# Mutating a minibinder against a Marinobacter AraC family regulator

Target, an AraC family transcriptional regulator from Marinobacter sp. NP-4(2019), possibly a single domain: MLSGRGIQRRKLERACRLETGLSPGQLSRILRVKMARGMLRNRPDLSLSHIAQACDYFDHPHFVREFSRVTHQTPGQYRARKLSQIYKSP

Starting design, an 89-residue minibinder: SPVLLMRFIKRQVRQTVKLLRQAVRYLEREIRERGPGKAPKLERTRREYRQFKAIADRMEAMLRNGASASALRAALRRDIPVFLRWLRS

In silico complex, binder last:
Amino acid sequence: MLSGRGIQRRKLERACRLETGLSPGQLSRILRVKMARGMLRNRPDLSLSHIAQACDYFDHPHFVREFSRVTHQTPGQYRARKLSQIYKSP
Amino acid sequence: SPVLLMRFIKRQVRQTVKLLRQAVRYLEREIRERGPGKAPKLERTRREYRQFKAIADRMEAMLRNGASASALRAALRRDIPVFLRWLRS
């Protein structure tokens, strides 16, 4: 009975995700990374630990792990690349 | 079951609204910190703020007014891709 109800719930959740593209948890993770990218660009004076805290990451390693999963680079690499782009501006 | 489907869809809409409101607060802070100006990036941020606020307001109104499961799903299908595109930009 409870097992059957749990399977039905999971099927409905999967169907909703397929129709809308991503789960709310996945969207929340991506939103945190977008906010972090903004801070890395606009506040290069802030430490990575400060940015992690401001974007509601548990700690610095959690920030690095989730940021890297989404962007395929570390927060430090991203910030360094953006500074390089400033120097290359015509 | 129609009851279970409606409950899950309403939950998804409420969670989407929470994320949109978080994005709206972030965009509002960005606008405030930059002050007045006409820079293209700032104008884009203002448009995004207005757009996501309007979406969140509309979805909350639909929940309050007892919108059908079909209408709620249509709103999610229409608006989540817009939000996802912004998230990825």

The site was mostly helical, with hydrophobic target residues such as L12, L27, I30, L31 and M35 among charged ones such as E19 and K34. The starting binder met it mainly through helices 1 and 3. All structures and binding effects described here were computed, and none was measured.

## Step 1: W86K

W86K sharply decreased predicted affinity. In binder helix 3, W86 had rested against target L31 and K34 and made a backbone hydrogen bond to K34. The variant had no reliable placement, perhaps because lysine removed a broad nonpolar surface and brought positive charge near K34.

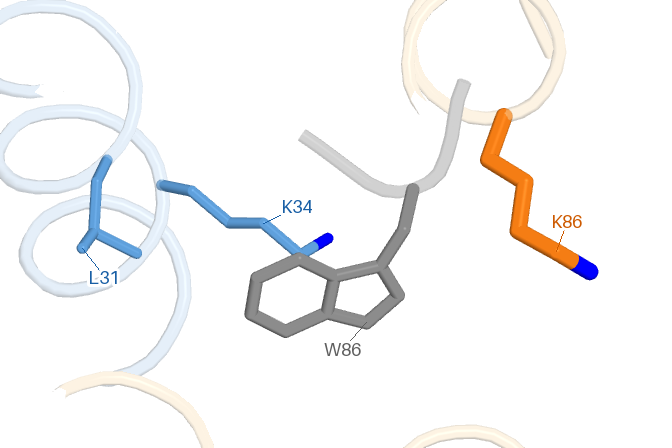
W86K overlaid on the earlier pose near target L31 and K34, with the old side chain gray, the new one orange and target residues blue. Here and below, any dashes link polar atoms that lie close in one sampled model; the text goes by what most predictions agree on, which may be fewer bonds.

## Step 2: Q22L/R73Y

With Q22L/R73Y, predicted affinity was far lower. Binder Q22, in helix 1, had lain against target L31, while R73 in helix 3 had no stable partner. The model could not dock the variant confidently, and either mutation could have been responsible.

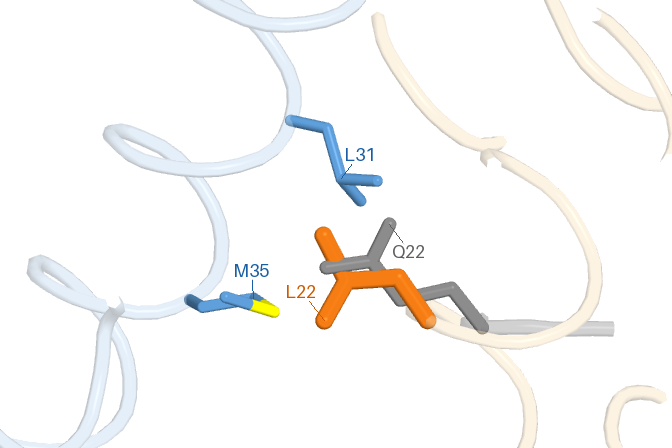
Q22L beside target L31 and M35.

## Step 3: Q15R/L76V

Q15R/L76V left predicted affinity about the same, and neither mutation was kept. In binder helix 1, arginine leaned on target P24 as glutamine had. In helix 3, V76 grazed target T20, where leucine had made no consistent contact, so little changed at the interface.

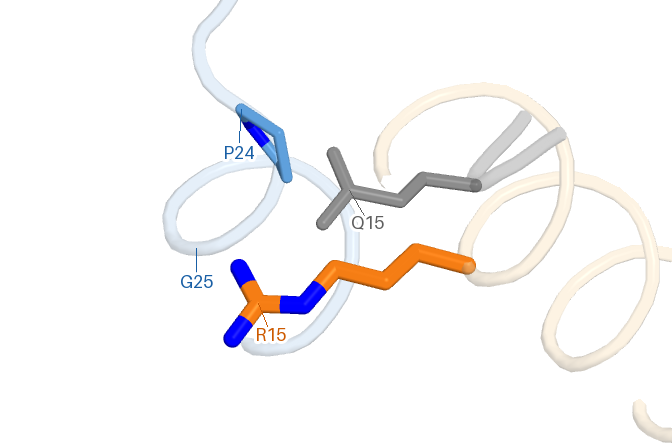
Q15R near target P24 and G25.

## Step 4: R88E/S89E

Predicted affinity hardly moved with R88E/S89E, which was also set aside. Binder position 88 had no regular partner either way. The terminal S89 had hydrogen-bonded to target K34, whereas E89 only brushed it. Added negative charge near that lysine may have offset the lost bonds.

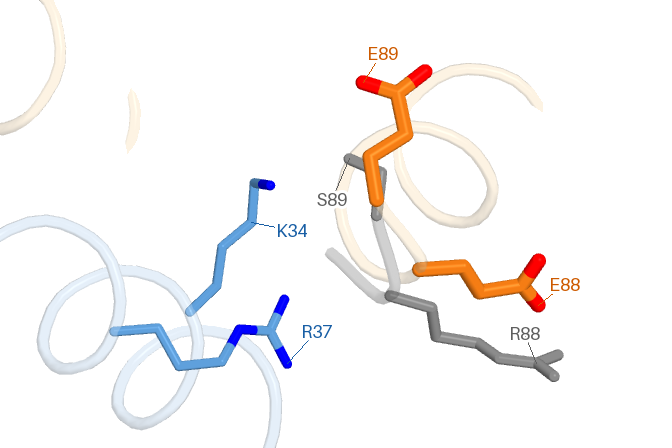
R88E/S89E with target K34 and R37.

## Step 5: L87F

L87F was predicted to impair binding severely. Binder L87, near the end of helix 3, had nestled against target I30 and L31, and the variant had no dependable pose. A flat, rigid ring probably suited this patch less well than branched leucine.

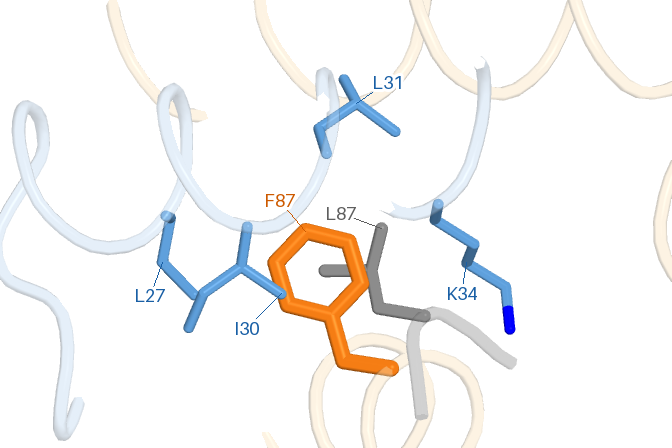
L87F among target L27, I30, L31 and K34.

## Step 6: I80Y/L87W

The I80Y/L87W variant was much less likely to bind, by the model. In helix 3, binder I80 had covered target T20, and L87 had covered I30 and L31. No convincing complex emerged. Two bulky rings may have crowded this face, though their effects could not be separated.

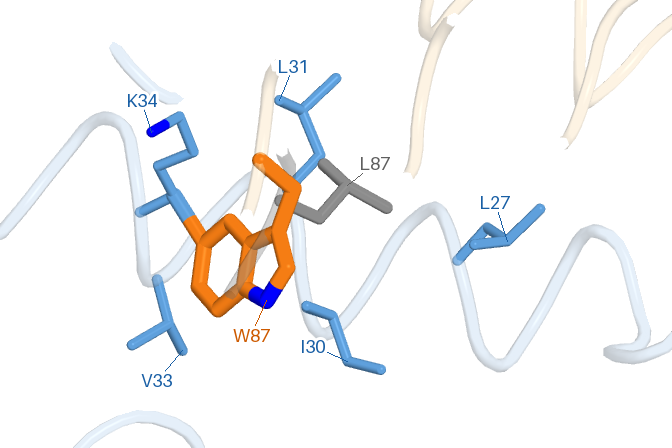
L87W near target I30, L31, V33 and K34.

## Step 7: Q22W/L76V

Predicted affinity fell steeply with Q22W/L76V. Binder Q22 had touched target L31, L76 had no lasting contact, and the variant's position was uncertain. Because L76V had been tolerated in step 3, suspicion fell on the tryptophan. Neither hydrophobic replacement of Q22 had fared well, though neither was tested alone.

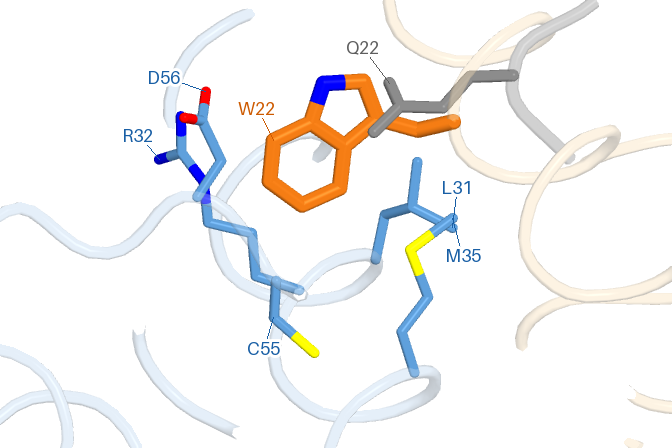
Q22W near target L31, M35, C55 and D56.

## Step 8: L87Y

The L87Y variant was predicted to bind far more weakly. Leucine's fit against target I30 and L31 gave way to an unresolved binding mode. Tyrosine likely shared phenylalanine's awkward shape here, while adding a hydroxyl that is costly to bury.

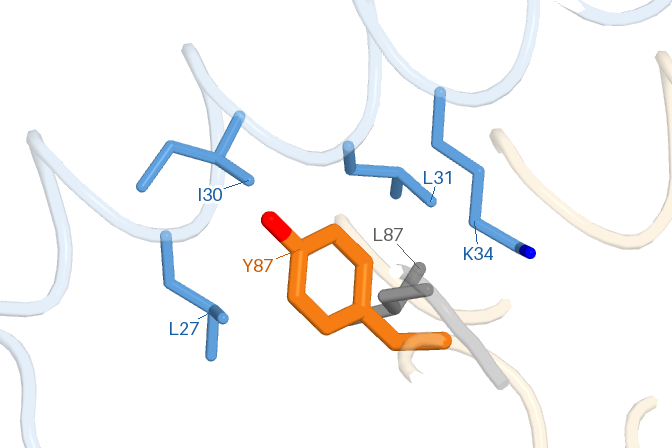
L87Y beside target L27, I30, L31 and K34.

## Step 9: A23P/L87F

A23P/L87F caused a large decrease in predicted affinity. Binder A23 had only skimmed target L31, while L87 had sat on I30 and L31. The model settled on no trustworthy arrangement. Proline could have distorted helix 1, but L87F alone had already produced a large drop.

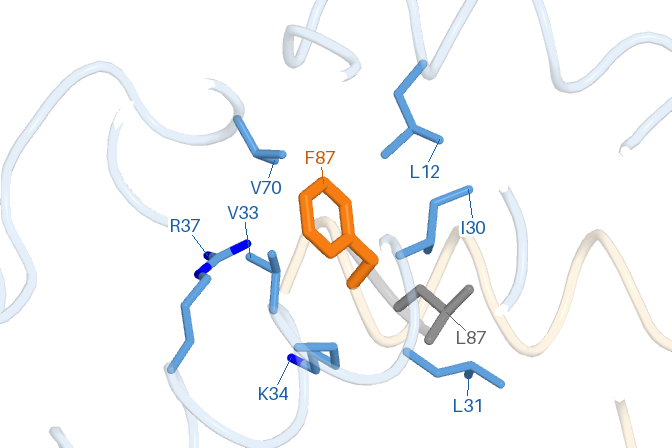
L87F with target I30, L31, K34 and R37.

## Step 10: L87D

Predicted affinity was again much lower with L87D, and the binder could not be placed with confidence. Short, charged aspartate was probably a poor substitute for leucine against target I30 and L31, suggesting that this position needed nonpolar character as well as the right shape.

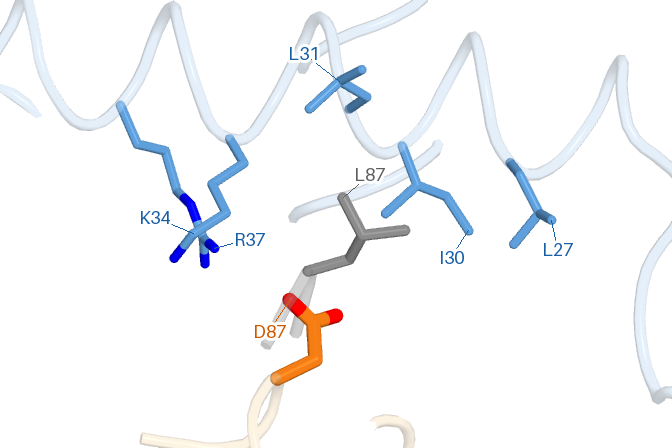
L87D superimposed on the earlier pose near target I30, L31, K34 and R37.

## Step 11: Q12W/L87F

Q12W/L87F decreased predicted affinity, though less drastically than L87F alone. In binder helix 1, Q12 had barely reached target C16 and T20, whereas W12 lay against C16 and P24. F87 kept target I30 but traded L31 for K34, and binder S89 lost a hydrogen bond to K34. The added packing in helix 1 may have partly compensated for the ring's poorer fit.

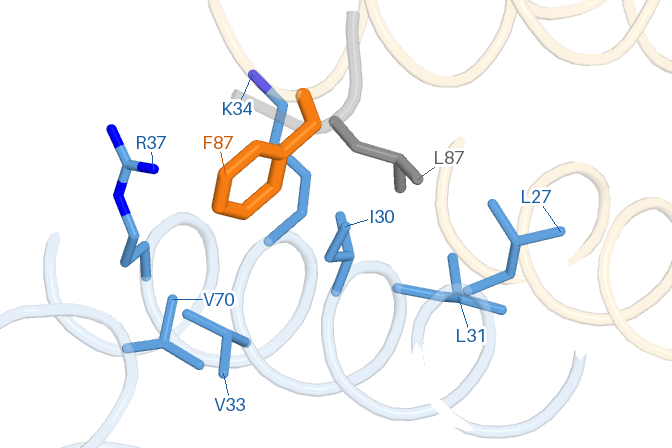
L87F near target I30, L31, V33 and K34.

## Step 12: T16V

T16V increased predicted affinity and was carried forward as the best design so far. Neither threonine nor valine at this binder helix 1 position touched the target consistently, so contacts did not explain the gain. Replacing a hydroxyl with a methyl may have helped the binder's own packing.

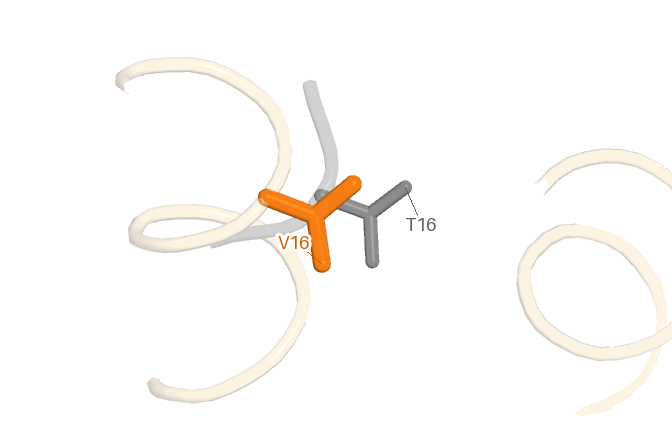
T16V, with no target residue close enough to be drawn.

## Step 13: F8G/L84P

Added to the T16V design, F8G/L84P was predicted to impair binding greatly. Binder F8 in helix 1 had contacted target L12, E13 and C16, and L84 in helix 3 had contacted L22 and L27. No credible pose remained. Each mutation removed a hydrophobic side chain and could also have destabilized its helix.

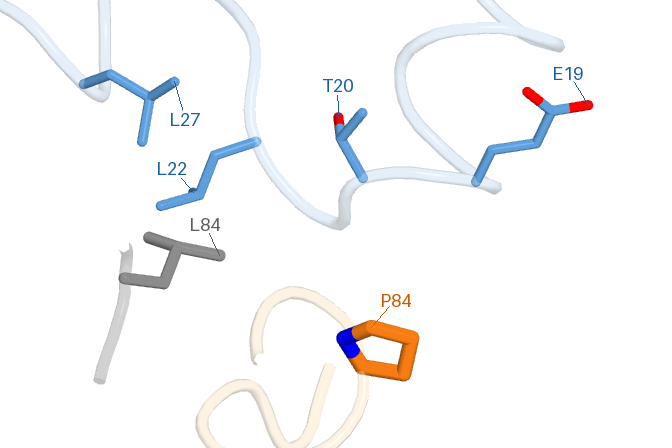
L84P overlaid on the earlier pose near target E19, T20, L22 and L27.

## Step 14: Q12I/Y26F

With Q12I/Y26F, the binder was predicted to bind much more tightly, and this became the best design so far. In helix 1, binder Q12 had rested on target P24, whereas I12 met A15 and C16. F26 kept tyrosine's contact with target M35 and added M39.

The pose shifted as well. Binder F8 left target C16 for K11 and A15, Q15 left P24, and L84 loosened from L22. Both new side chains were less polar and plausibly suited their hydrophobic neighbors, but neither could be credited alone.

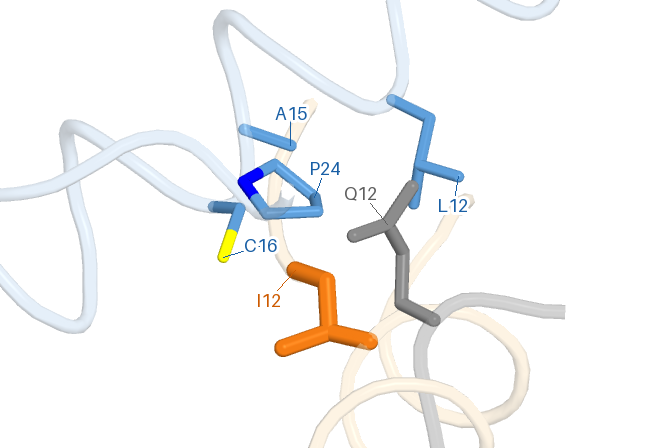
Q12I among target L12, A15, C16 and P24.

## Step 15: F26R

F26R made predicted affinity far lower than that of the best design so far. Arginine still lay along target M35 and M39 and added a hydrogen bond to the A54 backbone, while binder R34 gained one to target N42. However, binder Q22 lost its packing on target L31 and M35 and its hydrogen bond to D56. The new bonds apparently could not make up for those losses and for placing charge against the methionines.

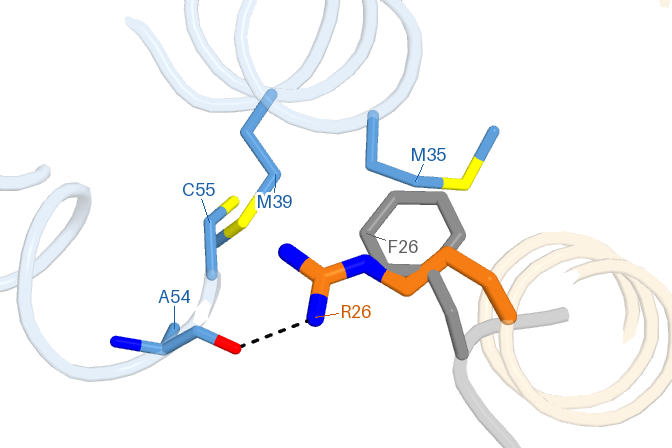
F26R near target M35, M39, A54 and C55.

## Step 16: I12T/L84R

Predicted affinity dropped substantially with I12T/L84R. Binder I12 had fitted against target A15 and C16, while T12 only grazed C16 and P24. R84 hydrogen-bonded to the target T20 backbone and lay on L22, which leucine had touched lightly.

The pose moved, undoing several changes from step 14. Binder F8 swapped target K11 and A15 for E13 and C16, Q15 returned to P24, and F26 lost M39. Either mutation may have displaced the more favorable arrangement.

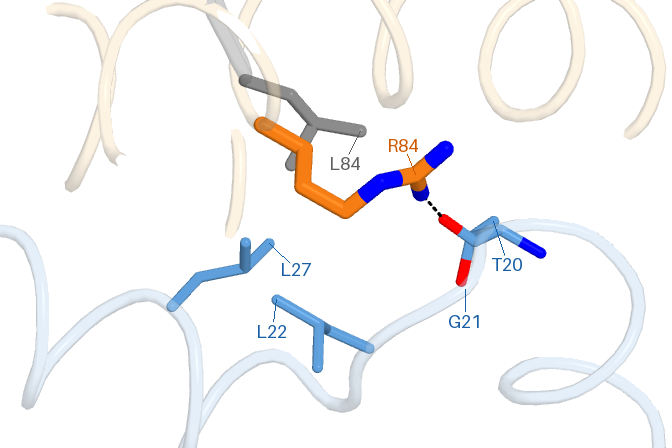
L84R near target T20, G21, L22 and L27.

## Step 17: L4E

L4E made no appreciable difference to predicted affinity and was not kept. At the start of binder helix 1, L4 had packed against target R14 and A15, while E4 just brushed K11. That packing may have mattered little, or nearby positive charge may have compensated for its loss.

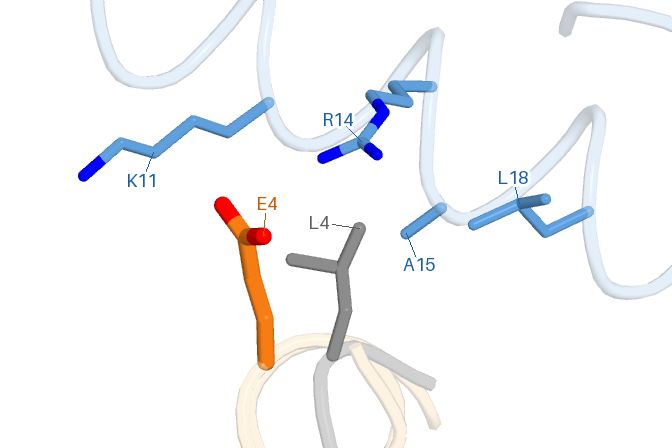
L4E near target K11, R14, A15 and L18.

## The final design

The best design overall carried Q12I/T16V/Y26F. Its predicted affinity was far higher than the starting design's, and its interface was modelled with confidence.

Final sequence: SPVLLMRFIKRIVRQVVKLLRQAVRFLEREIRERGPGKAPKLERTRREYRQFKAIADRMEAMLRNGASASALRAALRRDIPVFLRWLRS

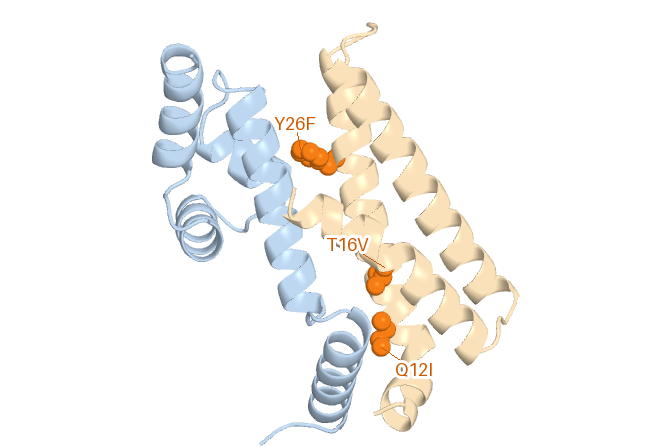
The final complex, with the target pale blue, the binder pale orange and the side chains that differ from the start as orange spheres.

## What this target wants from a binder

The predictions favored a largely nonpolar face along binder helix 1: F8 against target Q8, K11, L12 and A15, I12 against A15 and C16, and F26 against M35 and M39. They also favored valine at binder position 16, despite its lack of steady contact. Glutamine appeared to suit binder position 22, where it could both pack on target L31 and M35 and hydrogen-bond to D56.

In helix 3, the model preferred W86 over target L31 and K34, and branched L87 against I30 and L31. Binder I80 covered target T20. Salt bridges from binder R73 to target E19 and binder E33 to target R43 completed the modelled interface, though neither was tested in isolation.

The predictions argued most clearly against aromatic rings or aspartate at binder position 87, lysine at 86 and arginine at 26. Glycine or proline in the contacting helices also looked unfavorable, although they appeared only in paired mutations. Binder positions 4, 15, 76, 88 and 89 tolerated the changes tried. Overall, well-fitted hydrophobic packing seemed to count for more in predicted binding than extra hydrogen bonds.